Biochemist: The target is a thioesterase domain-containing protein from leotiomyceta.

Target sequence: MSISELEHVRGVWGRTKNDSAIYRLLLSDVQIVSATRGQMQARLDLTPDHVNSRGTIHGAVSASIMDWAGGMAIATHGYEKTGASVDIHVSYLSTAHAGDTLNINAVADRVGKSMAFTTIKISRLVDGEPGPLVATGSHTKFLPVSKENREPKN

Starting minibinder: SSALEDFQRLKREDVEEVGEPINLEIVQRGDEIEVIFTLRNRRDREIALAFVDDFMDLAEEHGLERRLIIQPNRIIFIAGGHHHH

The predicted pose of the binder on its target:
């Protein structure tokens, strides 16, 4: 019997959220709402801890999401450990405020033998659907030498 | 004043305020301004990300596009560039 990509990715997140103070401080309330092979979607409600004194989202929050979500997209391919960052690129497109909900969509564009390439889009939710883009980015990672067994869901 | 002059002033103000050594350089490359942080440790990363928030606000005041590149040992904030994509 196998587990779903969603169940697997939630497990990976549960085991890793306490490894980093940044993940605990900024991302502890994130909710992974769907995952299929090569794609993960999550939600984060913005609180005063996520915004500056003007009430706008810190650039560091969006960057932390890019870091985290790249790993989660890779995890949808069955990885338990998702490797080490090569680089992260972020383009800041619009702002967001406390009380907004972010939609995080992460895609593993390619998962090769040694490297994975992921794309992440962060948008504000509007009426339960992804709305204006807050930021877009990419995350390139070195993959672990081997991955743990995971049966394909197909 | 120009965006570059304002960025240089902000660098001096932020460095003075933090009161800790931080390695950053501001470079004009064509129509882009790069703020380049070289990171020795986790504390340098925290300081750099705090500075990035200030430079983002300044870039917005000048109507500049904003990008960030994060690498293990450096962070690059980029303001300006193409006005049409």
């Amino acid at each position: 019997m196998s587990i779903s990509e969603l169940e697997h990715v939630r497990g990976v997140w549960g085991r890793t959220k306490n490894d980093s103070a940044i993940y605990r401080l900024l991302l502890s309330d994130v909710q992974i709402v769907s995952a299929t092979r090569g794609q993960m979607q999550a939600r984060l409600d913005l609180t005063p801890d996520h915004v500056n004194s003007r009430g706008t989202i810190h650039g560091a929050v969006s960057a932390s999401i890019m870091d985290w979500a790249g790993g989660m997209a890779i995890a949808t391919h069955g990885y338990e450990k998702t490797g080490a960052s090569v680089d992260i690129h972020v383009s800041y497109l619009s702002t967001a405020h406390a009380g907004d909900t972010l939609n995080i969509n992460a895609v593993a564009d390619r998962v090769g033998k040694s490297m994975a390439f992921t794309t992440i889009k962060i948008s504000r939710l509007v009426d339960g659907e992804p709305g204006p883009l807050v930021a877009t980015g990419s995350h390139t990672k070195f993959l672990p030498v081997s991955k743990e067994n995971r049966e394909p869901k197909n | 004043s120009s965006a570059l002059e304002d960025f240089q002033r902000l660098k001096r103000e932020d460095v003075e305020e933090v009161g800790e050594p931080i390695n950053l350089e501001i470079v004009q490359r064509g129509d882009e301004i790069e703020v380049i942080f070289t990171l020795r440790n986790r504390r340098d990363r925290e300081i750099a990300l705090a500075f990035v928030d200030d430079f983002m606000d300044l870039a917005e005041e000048h109507g500049l596009e904003r990008r960030l590149i994060i690498q293990p040992n450096r962070i690059i904030f980029i303001a300006g560039g193409h006005h049409h994509h």

Structural biologist: Every structure and outcome here is a model's prediction, not a laboratory measurement.

Biochemist: Is the binder's D57N variant predicted to bind more or less avidly than the starting design?

Structural biologist: About equally, so the start remains the incumbent. On the binder's second helix, D57 only grazes target N52 and R54. Asparagine hydrogen-bonds to N52 and rests against R54, but binder D53 loses its hydrogen bond to the target's G59 backbone. The changes may cancel.

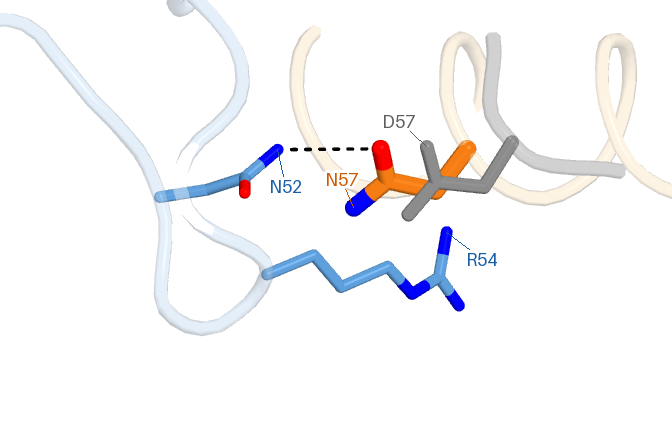
D57N near target N52 and R54, with the old side chain gray, the new one orange and target residues blue. Dashes in these pictures mark polar contacts in a single prediction; only those that persist from model to model count as bonds in the text.

Biochemist: Does R66N/I70L come out better, worse or the same in the prediction?

Structural biologist: Worse. Both positions lie on the binder's third strand, which pairs with a target strand: R66 makes backbone hydrogen bonding with Y92, and I70 with I88. The variant has no reliable pose, and I can't separate the substitutions' effects.

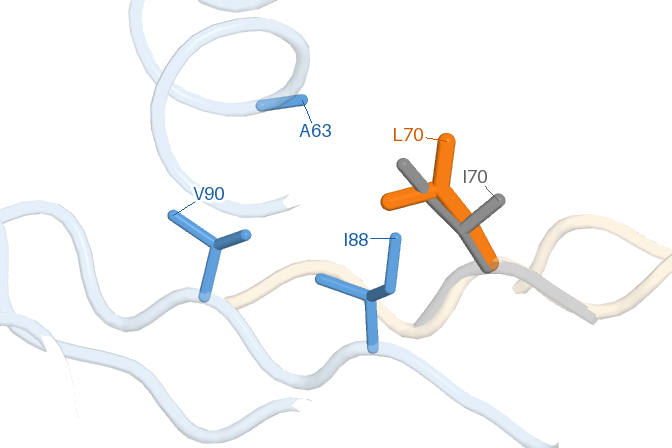
I70L with target A63, I88 and V90.

Biochemist: Is predicted binding better after D57E/L68R, or not?

Structural biologist: No, it's far worse, with no dependable pose. Binder L68 normally pairs its backbone with target V90 and leans on Y92. A long, charged arginine may fit poorly there, though D57E could also contribute.

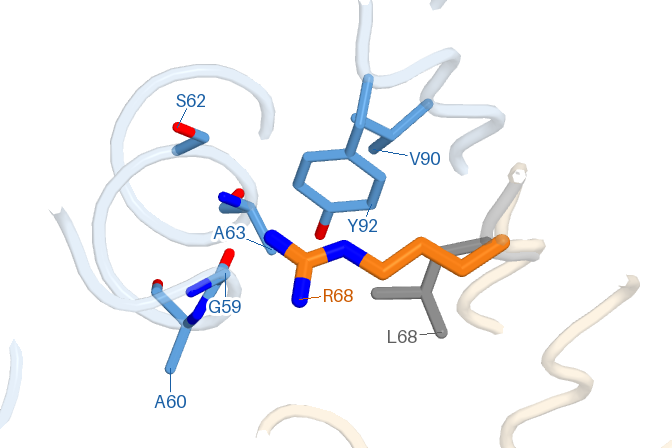
L68R, overlaid on the earlier design's pose, with target A63, V90 and Y92.

Biochemist: Should I69Y bind more or less avidly than the incumbent?

Structural biologist: Less avidly, the model says. Isoleucine and tyrosine both lie against target H89 from the binder's pairing strand. The ring adds no new partner, and the contacts don't explain the drop.

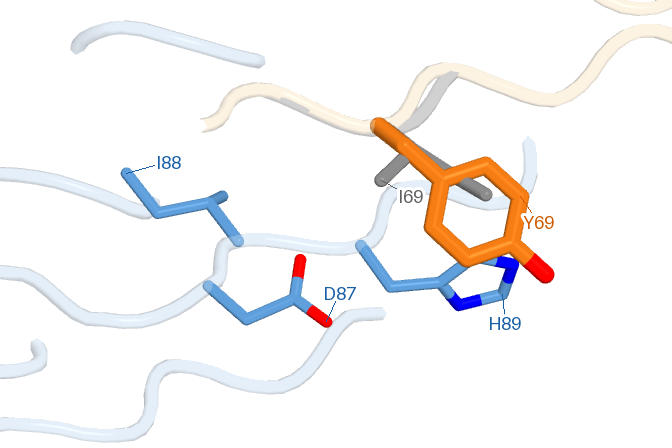
I69Y with target D87, I88 and H89.

Biochemist: Is L68W modelled as better, worse or the same?

Structural biologist: Worse, and the binder can't be placed with confidence. I infer that tryptophan is too bulky for leucine's place beside target V90 and Y92.

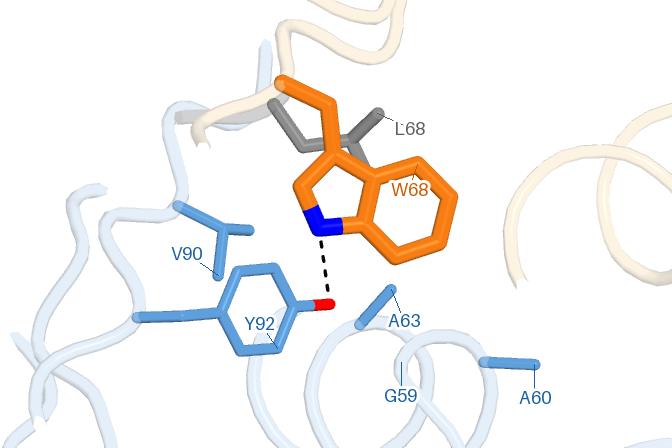
L68W with target A63, V90 and Y92.

Biochemist: Does L68E improve predicted binding?

Structural biologist: No, it's about unchanged, so we keep leucine. Glutamate preserves the backbone pairing with target V90 and the contact with Y92, and adds a hydrogen bond to Y92. Size may matter more here than strict hydrophobicity.

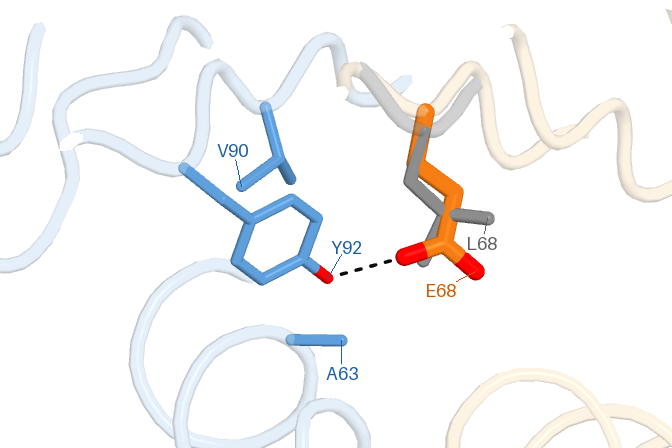
L68E with target A63, V90 and Y92.

Biochemist: Is D53E/R66I expected to bind more or less avidly?

Structural biologist: Far less avidly, with no trustworthy pose. In the incumbent, helix residue D53 hydrogen-bonds to target H58 and the G59 backbone, while R66 lies against target Y92. Glutamate might overshoot those partners, or isoleucine might suit Y92 poorly; this round can't distinguish them.

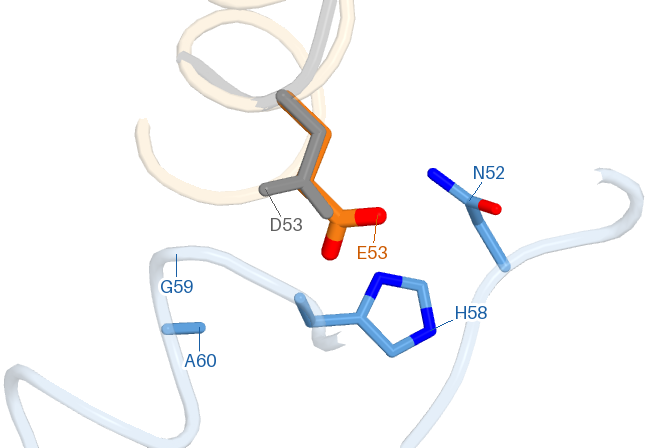
D53E, overlaid on the earlier design's pose, with target H58 and G59.

Biochemist: Is the prediction for M56L/I69R better, worse or the same?

Structural biologist: Better, and it becomes the incumbent. On the helix, leucine keeps methionine's contact with target Y92 but gives up G59. Where isoleucine only touched target H89, R69 also hydrogen-bonds to it and forms a salt bridge with target D87. That charge pairing is a plausible benefit, though the substitutions arrive together.

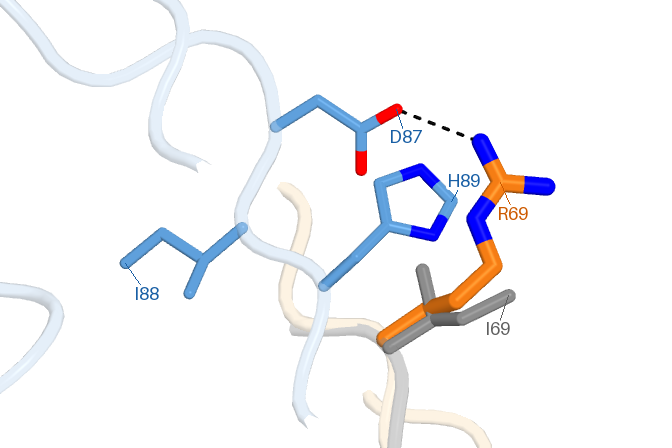
I69R with target D87, I88 and H89.

Biochemist: Is computed binding better after E46V/L68Y?

Structural biologist: No, far worse, and the pose is uncertain. Binder E46, on the helix, only brushes target I22, whereas L68 nestles against target V90 and Y92. Crowding by tyrosine would fit the tryptophan result, but I can't exclude E46V.

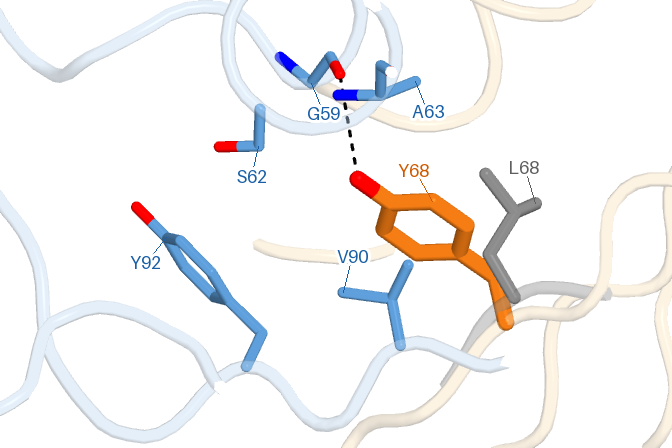
L68Y with target A63, V90 and Y92.

Biochemist: Does the model have D53L/Q71K binding more or less avidly?

Structural biologist: Far less avidly. Leucine touches target H58, G59 and A60 but cannot make aspartate's hydrogen bonds. Binder position 71 stays marginal to target V86 and D87, while binder P72 gains contact with V86. I suspect the lost hydrogen bonds, although D53L isn't tested alone.

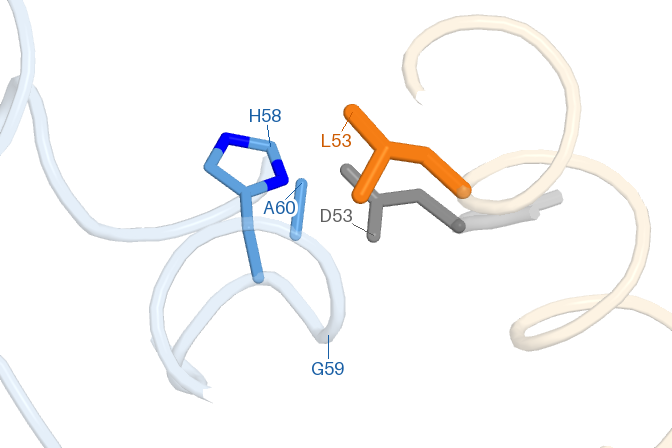
D53L with target H58, G59 and A60.

Biochemist: Better, worse or the same for predicted binding with R66Y?

Structural biologist: Far worse. Tyrosine still touches target Y92, but arginine's hydrogen bonds to that residue's backbone disappear, including the strand pairing. Binder R67 also loses contact with target S91, suggesting that this end of the strand loosens.

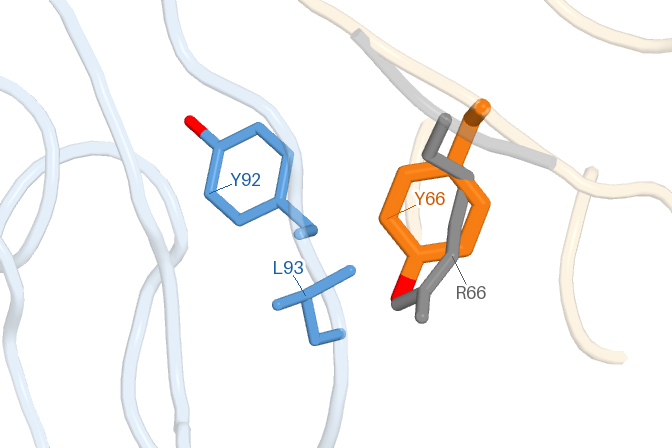
R66Y with target Y92 and L93.

Biochemist: Does E46R/R69N improve modelled binding, or not?

Structural biologist: It doesn't; it's far worse, with no credible pose. Asparagine is short and neutral, so it cannot reproduce R69's salt bridge to target D87. That seems likelier to matter than E46's glancing contact with target I22, but both change at once.

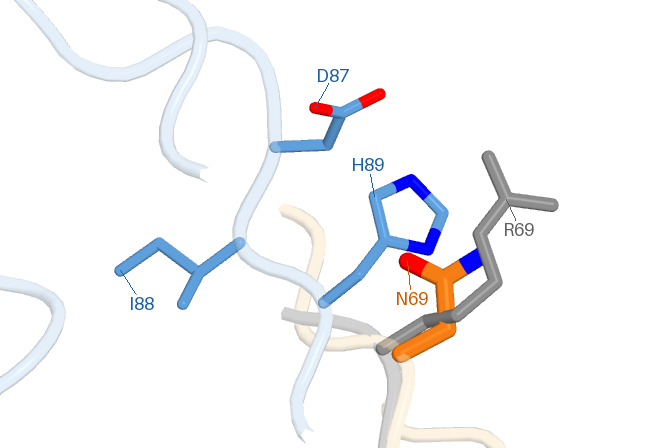
R69N with target D87, I88 and H89.

Biochemist: Is L49M predicted to bind more or less avidly?

Structural biologist: More avidly, so it joins the incumbent. From the binder's helix, leucine scarcely reaches target A60, while methionine settles against it. The longer, flexible side chain probably fills a small gap beside the target's helix.

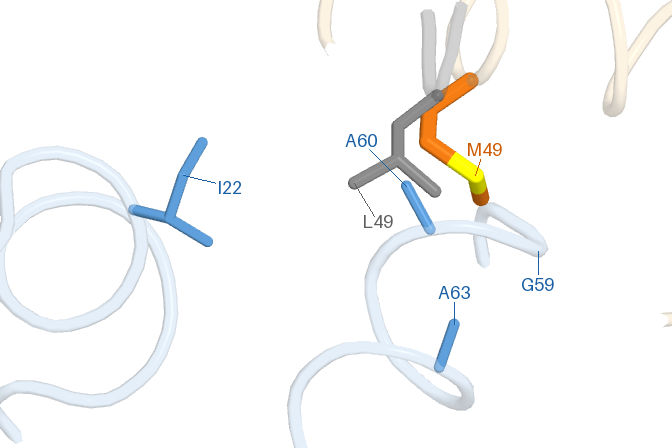
L49M with target I22, G59, A60 and A63.

Biochemist: Is R69F computed to be better, worse or the same?

Structural biologist: Worse. Phenylalanine keeps contact with target H89 but loses the hydrogen bond to it and the salt bridge to D87. Binder R67 now touches H89 too, without making up the difference. This single substitution supports the value of arginine's polar contacts.

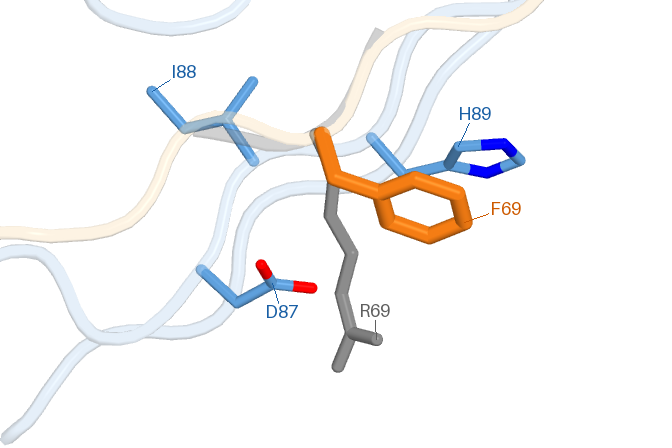
R69F with target D87, I88 and H89.

Biochemist: Is predicted binding better after D57I/I70L?

Structural biologist: Better, yes, and both are carried forward. By now D57 forms a salt bridge with target R54; isoleucine gives that up but still rests against the arginine. L70 keeps the backbone pairing with target I88 and adds side-chain contact with A63 and I88. Closer nonpolar packing may help, but neither substitution is isolated. It does show that L70, which fares worse alongside R66N, can be accommodated in this background.

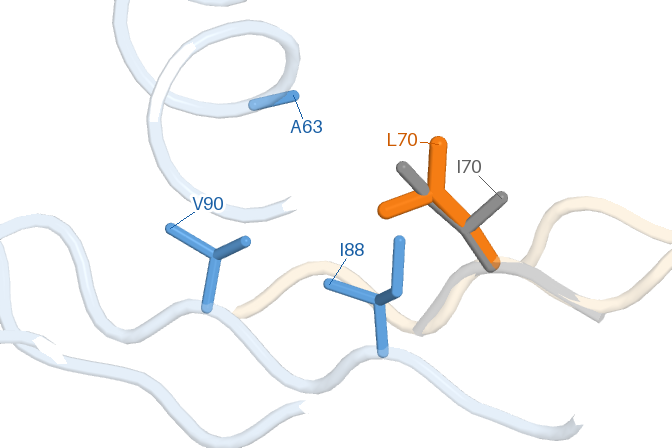
I70L with target A63, I88 and V90.

Biochemist: Should we expect R67E/L70F to bind more or less avidly?

Structural biologist: Far less avidly, by the prediction. Glutamate keeps R67's contact with target S91 and adds a hydrogen bond to H89. Phenylalanine retains leucine's contacts with target A63 and I88, including the backbone pairing. The contacts don't account for the decline, and either substitution could be responsible.

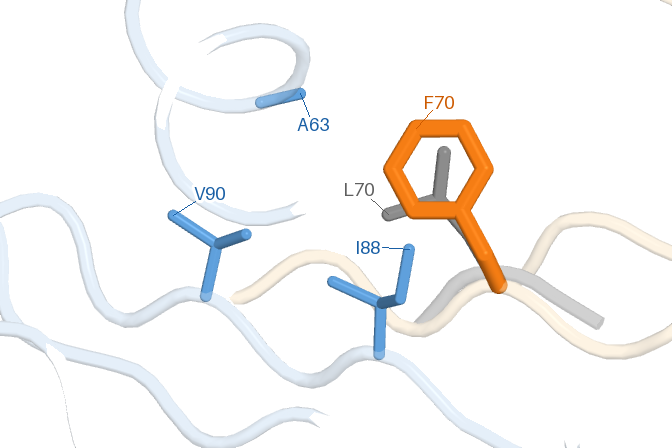
L70F with target A63, I88 and V90.

Biochemist: Which design is best overall?

Structural biologist: The one carrying L49M/M56L/D57I/I69R/I70L. Its predicted binding is far better than the start's, and its interface is modelled with confidence.

Final sequence: SSALEDFQRLKREDVEEVGEPINLEIVQRGDEIEVIFTLRNRRDREIAMAFVDDFLILAEEHGLERRLRLQPNRIIFIAGGHHHH

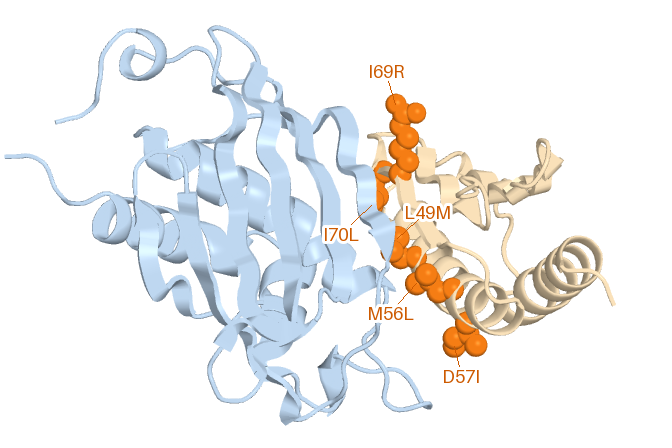
The final complex, with the target pale blue, the binder pale orange and side chains that differ from the start as orange spheres.

Biochemist: What does this target want from a binder?

Structural biologist: The predictions favor a strand whose backbone pairs with the target's, joining binder positions 66, 68 and 70 to target Y92, V90 and I88. Along it, they favor arginine at 66 beside Y92, a medium-sized side chain such as leucine or glutamate at 68, and arginine at 69 to reach target D87 and H89. The best design also keeps R67 against target S91 and fits L70 against target A63 and I88.

On the binder's helix, they favor methionine at 49 against target A60, and retaining aspartate at 53 to hydrogen-bond with target H58 and G59. L56 rests on target Y92, while I57 touches target R54 and E61 forms a salt bridge with it. The evidence for positions 53, 56, 57, 67 and 70 is less direct, since each gain or loss there involves a paired substitution.

The predictions argue against aromatic rings at 66, 68 and 69, and, more tentatively, against replacing D53 or putting arginine at 68. Extra contacts alone are no guarantee: variants that gain some can still fare worse, especially when they give up a hydrogen bond or salt bridge.